The only tryptophan of ThiS lies in a helix beside the site considered here, which also takes in strands and neighboring loops. The target is this sulfur carrier protein from Methylophaga, or possibly one domain of it, and its partner is a helical minibinder of 92 residues. All structures and binding outcomes below come from computation rather than measurement.

Target sequence: MTSNQQVIELNGESIDATDVSSVADLIEQKNMTGGRFVVVVNDEVVPKSSWAQTSINAGDKVDIMSPISGG

Starting binder, which is the first lead: SIAEVLKEIIETFIEILREMRENNGPEPEEEIMKYIRELLKLVKVIRKESKNKKLQKLADQLIEVVVILFFEDEEGDLETIIEKFEAILKQL

## Candidate 1: position 70

Binder Phe70, on helix 3, rests against target Val45 and is changed to Tyr. The candidate performs about as well as the starting design in silico and is not adopted. Tyrosine additionally reaches target Val46 and Pro47 and hydrogen-bonds to the Val46 backbone, but these contacts bring no evident benefit.

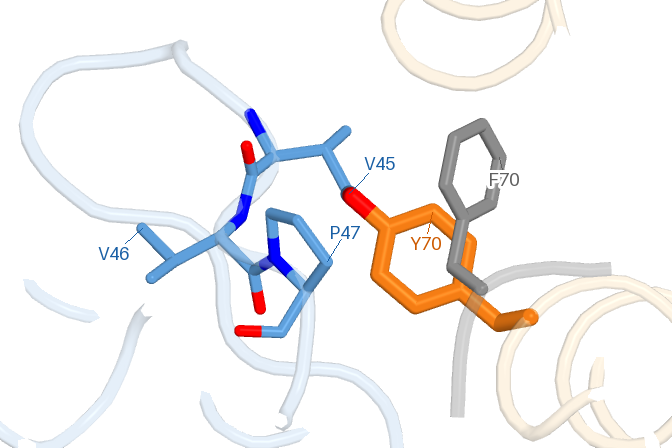
Phe70 to Tyr near target Val45, Val46 and Pro47, with the old side chain gray, the new one orange and target residues blue. Each close-up shows one of several predicted models, with close polar atoms joined by dashes; the description keeps to bonds found in a majority of the models.

## Candidate 2: position 71

The replacement is Phe71 to Gln, on helix 3, where the ring lies against target Gly35, Arg36, Phe37, Lys48 and Trp51. The result is expected to be a stronger binder and becomes the current lead. Glutamine contacts target Lys48 and hydrogen-bonds to its backbone, while binder Lys44 gains contact with target Asp63. An amide probably suits this spot because it can pair with exposed backbone groups, which a phenyl ring cannot.

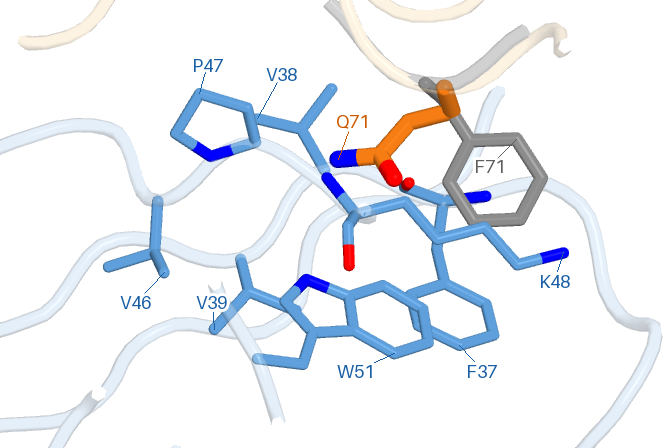
Phe71 to Gln, with target Phe37, Lys48 and Trp51.

## Candidate 3: positions 47 and 63

Arg47 to His is combined with Ile63 to Gln. Binder Arg47, on helix 2, hydrogen-bonds to the backbone of target Ser66 and touches Ile68; binder Ile63, on helix 3, covers target Met65, Ser66 and Pro67. The predicted effect is strongly negative, and the pair is dropped. No reliable binding arrangement emerges. Histidine's shorter reach or a polar amide on a largely nonpolar patch could be responsible.

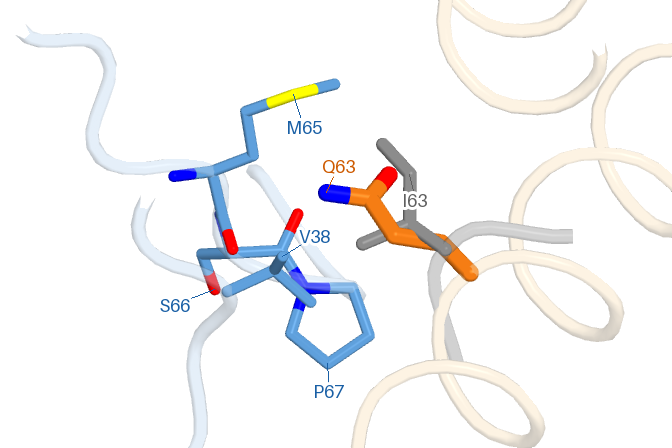
Ile63 to Gln beside target Met65, Ser66 and Pro67.

## Candidate 4: positions 33, 36 and 64

This candidate carries Met33 to Gln, Ile36 to Glu and Glu64 to Tyr. On helix 2, Met33 grazes target Val45 and Pro47, and Ile36 leans on Val45; on helix 3, Glu64 forms a salt bridge with target Arg36 and touches Pro67. It underperforms the current lead by a wide margin in silico and is discarded. The complex cannot be modelled with confidence. Polar groups around target Val45 are a plausible cause, though no replacement is isolated.

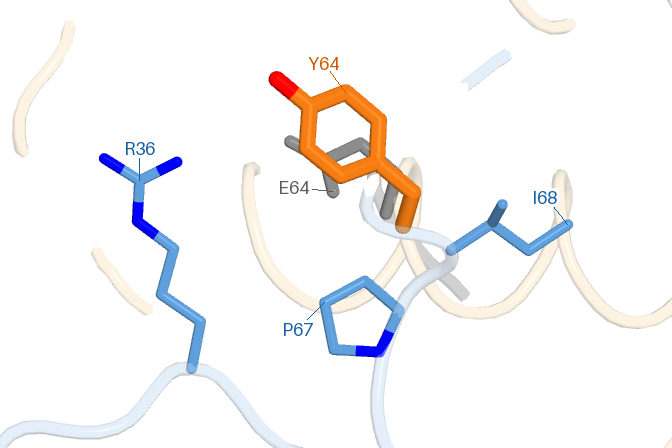
Glu64 to Tyr, with target Arg36, Pro67 and Ile68.

## Candidate 5: positions 63 and 66

Binder Ile63, which spans target Met65 to Pro67, becomes Ala, and Val66, which meets target Val38 from helix 3, becomes Asp. Together they are expected to reduce affinity sharply, and neither is kept. The binder's placement is again uncertain. Removing nonpolar bulk while pressing a charge against a valine probably disrupts the hydrophobic center of the interface.

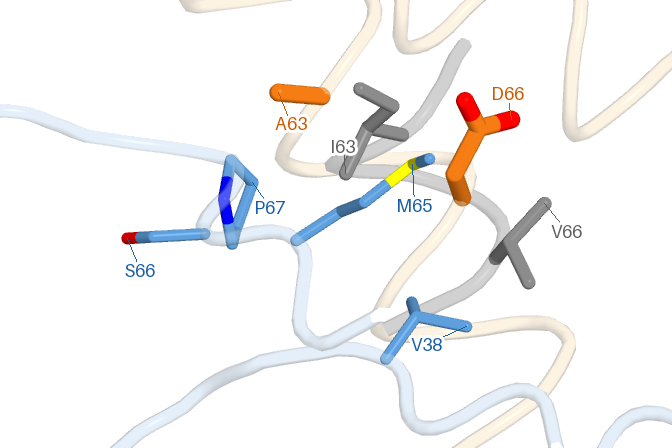
Ile63 to Ala and Val66 to Asp, facing target Val38, Met65 and Pro67.

## Candidate 6: positions 37, 60 and 64

The replacements are Arg37 to Trp, Asp60 to Gln and Glu64 to Trp. Binder Arg37, on helix 2, touches target Asp43 and pairs with Glu44; Asp60, on helix 3, touches target Ile68; Glu64 pairs with target Arg36 and rests on Pro67. A much weaker binder is expected, so the current lead stands. Trp37 contacts target Val40, Asp43 and Asp63, with a hydrogen bond to Asp43, and Trp64 lies on target Arg36 and Pro67. Gln60 makes only glancing contact. The salt bridges at 37 and 64 are gone and binder Lys44 no longer packs against target Asp63, suggesting that bulky rings compensate poorly for matched charges.

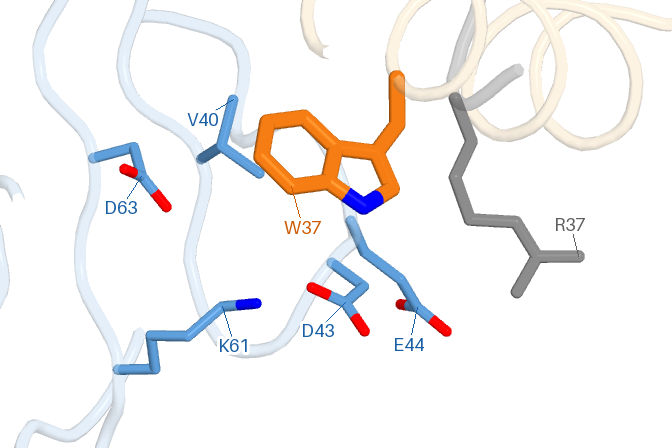
Arg37 to Trp among target Val40, Asp43, Glu44 and Asp63.

## Candidate 7: positions 33, 41 and 69

Met33 to Phe comes with Lys41 to His and Leu69 to Ile. Binder Met33 only brushes target Val45 and Pro47, Lys41 on helix 2 touches target Asp43, and Leu69 on helix 3 has no lasting target contact. The candidate outperforms the current lead in silico, and all three replacements are carried forward. Phe33 settles onto target Val45 and Pro47, His41 and Ile69 make no stable contact, and binder Lys44 gains target Met65. Fuller coverage of a nonpolar patch by the ring is a reasonable explanation, but its share cannot be separated.

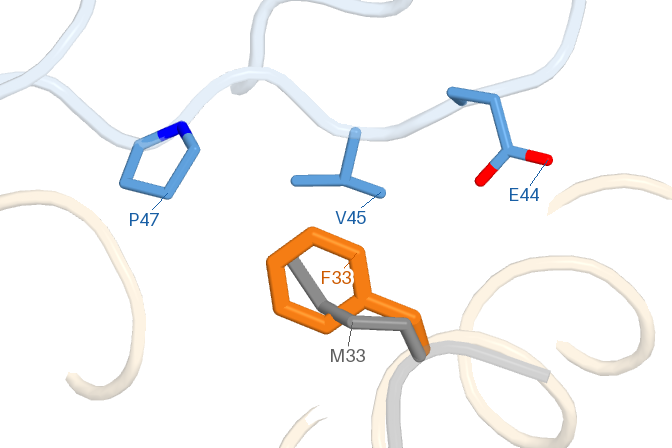
Met33 to Phe next to target Val45 and Pro47.

## Candidate 8: positions 60 and 67

Asp60 to Ile alters a residue that skims target Pro67 to Ser69, and Val67 to Glu alters a helix 3 residue seated on target Arg36, Phe37 and Pro67. The combination is expected to hurt considerably and is rejected. Ile60 touches target Pro67, and Glu67 contacts target Arg36, Phe37 and Val38, forming a salt bridge with Arg36. Binder Gln71 loses a hydrogen bond it makes in the current lead to the target Gly35 backbone. Partly burying a carboxylate may cost more than the ion pair returns.

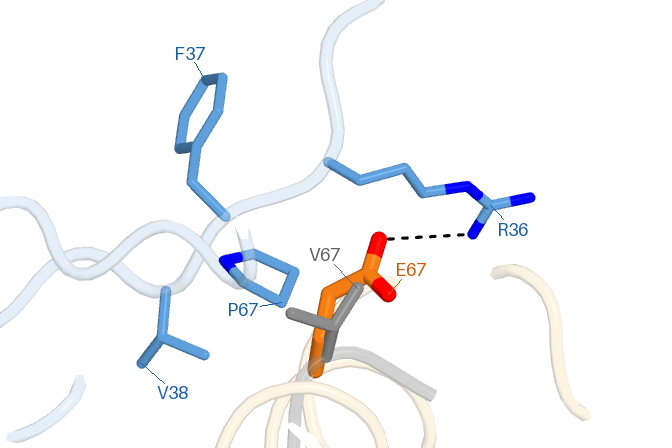
Val67 to Glu, with target Arg36, Phe37, Val38 and Pro67.

## Candidate 9: position 47

Binder Arg47, which hydrogen-bonds to the target Ser66 backbone, is changed to Ser. This is expected to reduce affinity, and arginine stays. Serine keeps no steady hold on the target and, like histidine earlier, is probably too short to reach the loop.

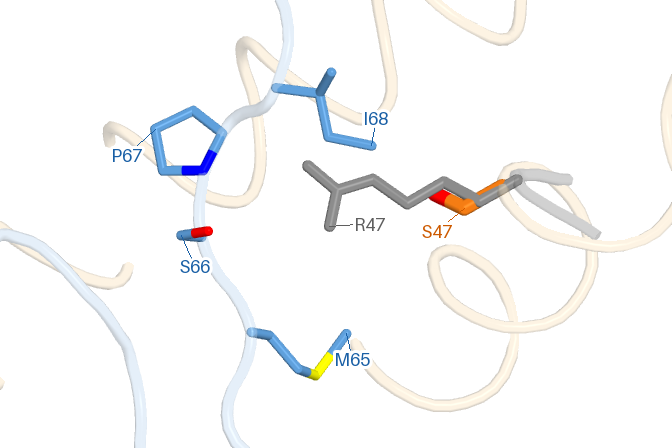
Arg47 to Ser opposite target Met65 to Ile68.

## Candidate 10: positions 42 and 64

Leu42 to Val, at a helix 2 position without persistent target contact, accompanies Glu64 to Ala, where the glutamate now only rests on target Pro67. The predicted effect is neutral, and neither is retained. Ala64 still touches that proline, Val42 remains out of contact, and binder Val43 loses target Met65. The charge at 64 appears dispensable in this background.

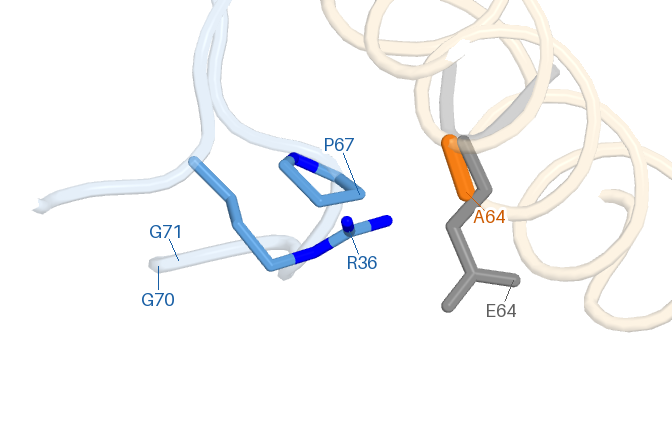
Glu64 to Ala near target Arg36 and Pro67.

## Candidate 11: position 60

Binder Asp60, in light contact with target Pro67, Ile68 and Ser69, becomes Tyr. The candidate underperforms in silico and is set aside. Tyrosine lies against all of these residues, but binder Arg47 loses its hydrogen bond to target Ser66, and binder Val43 leaves target Met65. The ring may crowd the loop out of a more useful arrangement.

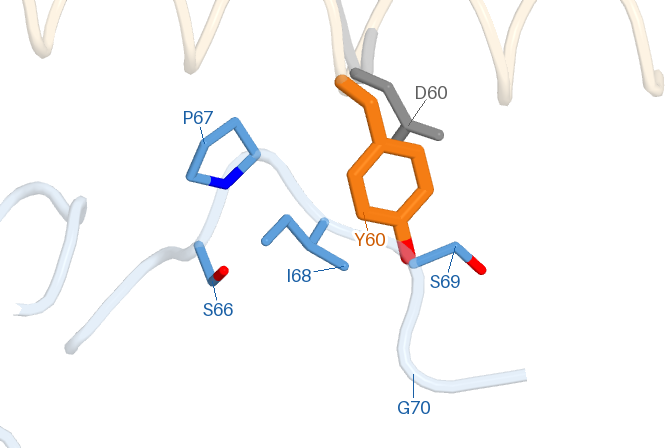
Tyr in place of Asp60, along target Ser66 to Ser69.

## Candidate 12: positions 63 and 70

Ile63 to Val is paired with Phe70 to Ala. Binder Ile63 covers target Met65 to Pro67, while Phe70 lies on target Val45 and Pro47 and shares a backbone hydrogen bond with target Lys48. The pair is expected to enhance affinity, and this design becomes the current lead. Val63 keeps target Ser66 and Pro67; Ala70 meets target Val38 and preserves the backbone bond. Binder Gln71 and Glu72 gain hydrogen bonds to target Arg36 and the Ser49 backbone, respectively, although binder Ile36 loses target Val45. Smaller nonpolar side chains may let helix 3 seat better, with neither replacement tested alone.

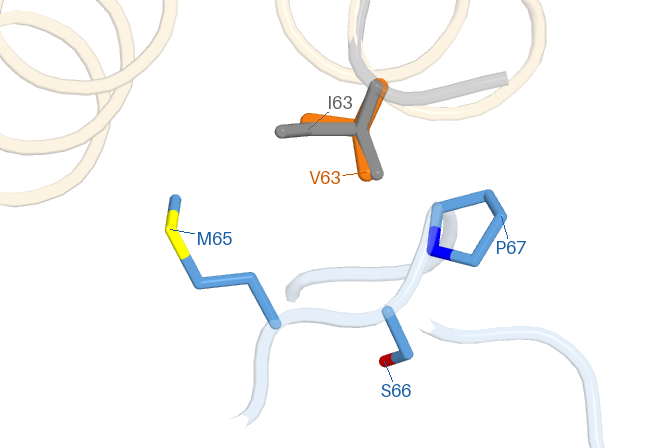
Ile63 to Val against target Met65, Ser66 and Pro67.

## Candidate 13: positions 37, 60 and 68

Here the replacements are Arg37 to His, Asp60 to Ser and Ile68 to Tyr. Binder Arg37 touches target Asp43 and pairs with Glu44, Asp60 touches target Pro67, and Ile68 on helix 3 grazes target Arg36. The predicted effect is large and negative, leaving the current lead in place. His37 keeps Asp43 without the salt bridge, Ser60 hydrogen-bonds to the Pro67 backbone, and Tyr68 remains marginal. The contacts just gained by binder Ala70, Gln71 and Glu72 disappear, which suggests a shift of helix 3 that cannot be assigned to one replacement.

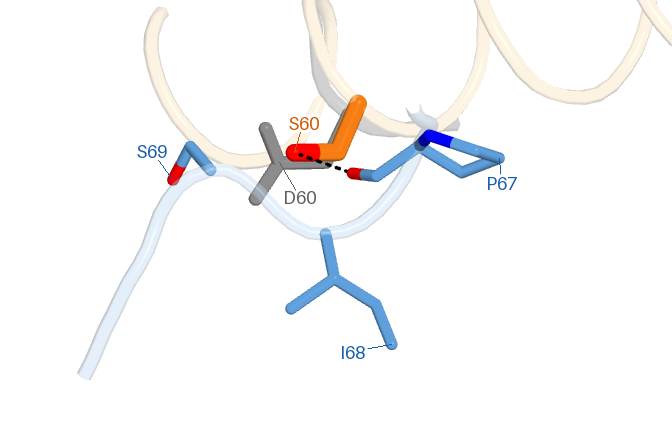
Asp60 to Ser, with target Pro67, Ile68 and Ser69.

## Candidate 14: position 60

Asp60, resting on target Pro67, is changed to Asn. Affinity is expected to stay about the same, and aspartate remains. Asparagine makes the same contact, so size seems to matter more here than charge.

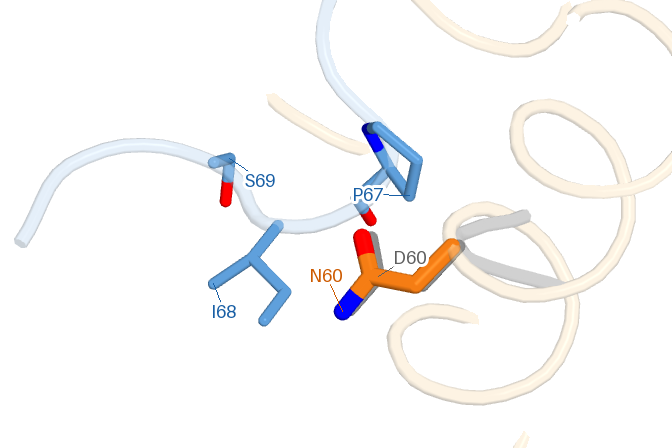
Asp60 to Asn beside target Pro67 to Ser69.

## Candidate 15: positions 47 and 71

Arg47 to Phe is combined with Gln71 to Asn. Binder Arg47 hydrogen-bonds to the backbone of target Ser66 and Pro67 and touches Ser69. Binder Gln71 hydrogen-bonds to target Arg36 and the backbone of Gly35 and Phe37, and lies against Trp51. The candidate is expected to be a far weaker binder and is not taken further. Phe47 touches target Ile68, Asn71 scarcely reaches its surroundings, and binder Glu72 loses its bond to the target Ser49 backbone. Binder Asp60 gains a backbone hydrogen bond with target Ile68, apparently too little to offset losing polar anchors at both ends of the interface.

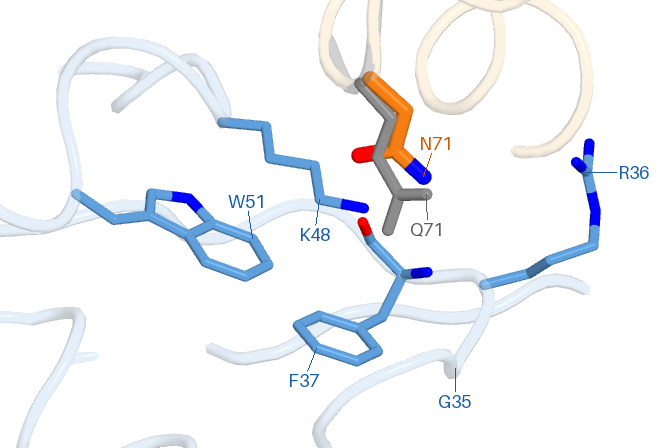
Gln71 to Asn among target Gly35, Arg36, Phe37 and Trp51.

## Candidate 16: position 66

Binder Val66, in contact with target Val38, becomes Trp. This is expected to hurt badly, so valine is kept. Tryptophan hardly touches Val38, binder Phe33 leaves target Val45 and Pro47, and binder Lys44 leaves target Met65. Contacts appear elsewhere, including a salt bridge from binder Glu64 to target Arg36, but the indole is probably too large for this position and disturbs the fit.

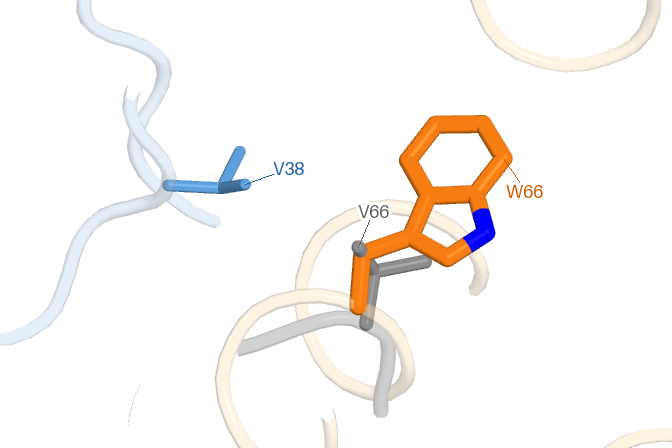
Val66 to Trp opposite target Val38.

## Candidate 17: position 90

The replacement is Lys90 to Arg, on helix 4, where lysine has no regular target contact. The candidate roughly matches the current lead in silico and is not adopted. Arginine also stays clear of the target, consistent with a conservative change outside the interface.

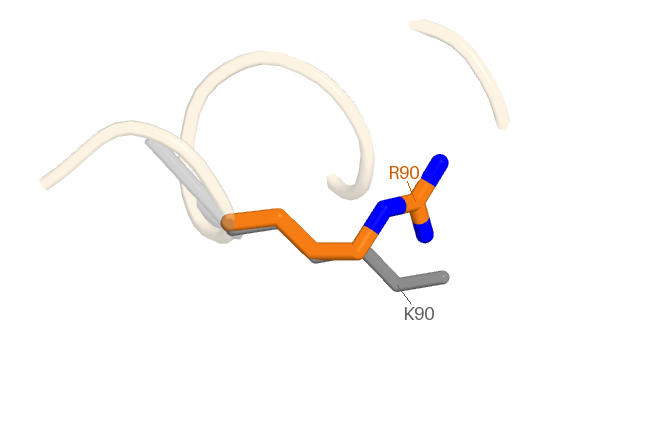
Lys90 to Arg, with no target residue near enough to draw.

## The resulting design and the target's preferences

The best design overall is candidate 12, which carries Met33 to Phe, Lys41 to His, Ile63 to Val, Leu69 to Ile, Phe70 to Ala and Phe71 to Gln. It is expected to be a far stronger binder than the starting design, and its interface is modelled with confidence.

Final sequence: SIAEVLKEIIETFIEILREMRENNGPEPEEEIFKYIRELLHLVKVIRKESKNKKLQKLADQLVEVVVIIAQEDEEGDLETIIEKFEAILKQL

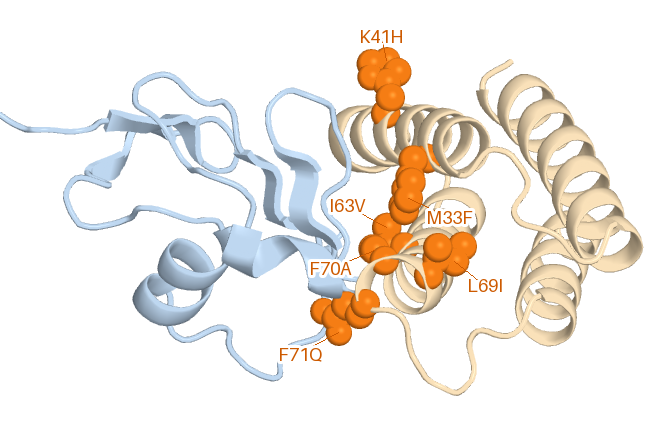
The whole final complex, with the target pale blue, the binder pale orange and side chains that differ from the start as orange spheres.

The predictions favor a compact nonpolar center on helix 3, with binder Val63, Val66, Val67 and Ala70 covering target Phe37, Val38 and Pro67. From helix 2, binder Leu40 and Val43 meet target Met65, and Phe33 covers target Val45 and Pro47. Around this center they favor long polar side chains: binder Gln71 for the target loop from Gly35 to Phe37, and binder Arg47 for the backbone of target Ser66 and Pro67. Complementary charges complete the modelled rim, pairing binder Arg37, Lys44 and Asp73 with target Glu44, Asp63 and Arg36, respectively.

Binder position 60 accepts Asp or Asn, and position 64 appears to accept Ala. The predictions argue against bulky rings at 60 or 66 and against shortening Arg47. Less directly, since these replacements come in combinations, they also disfavor polar or acidic residues at 63, 66 and 67, shortening Gln71 and replacing Arg37.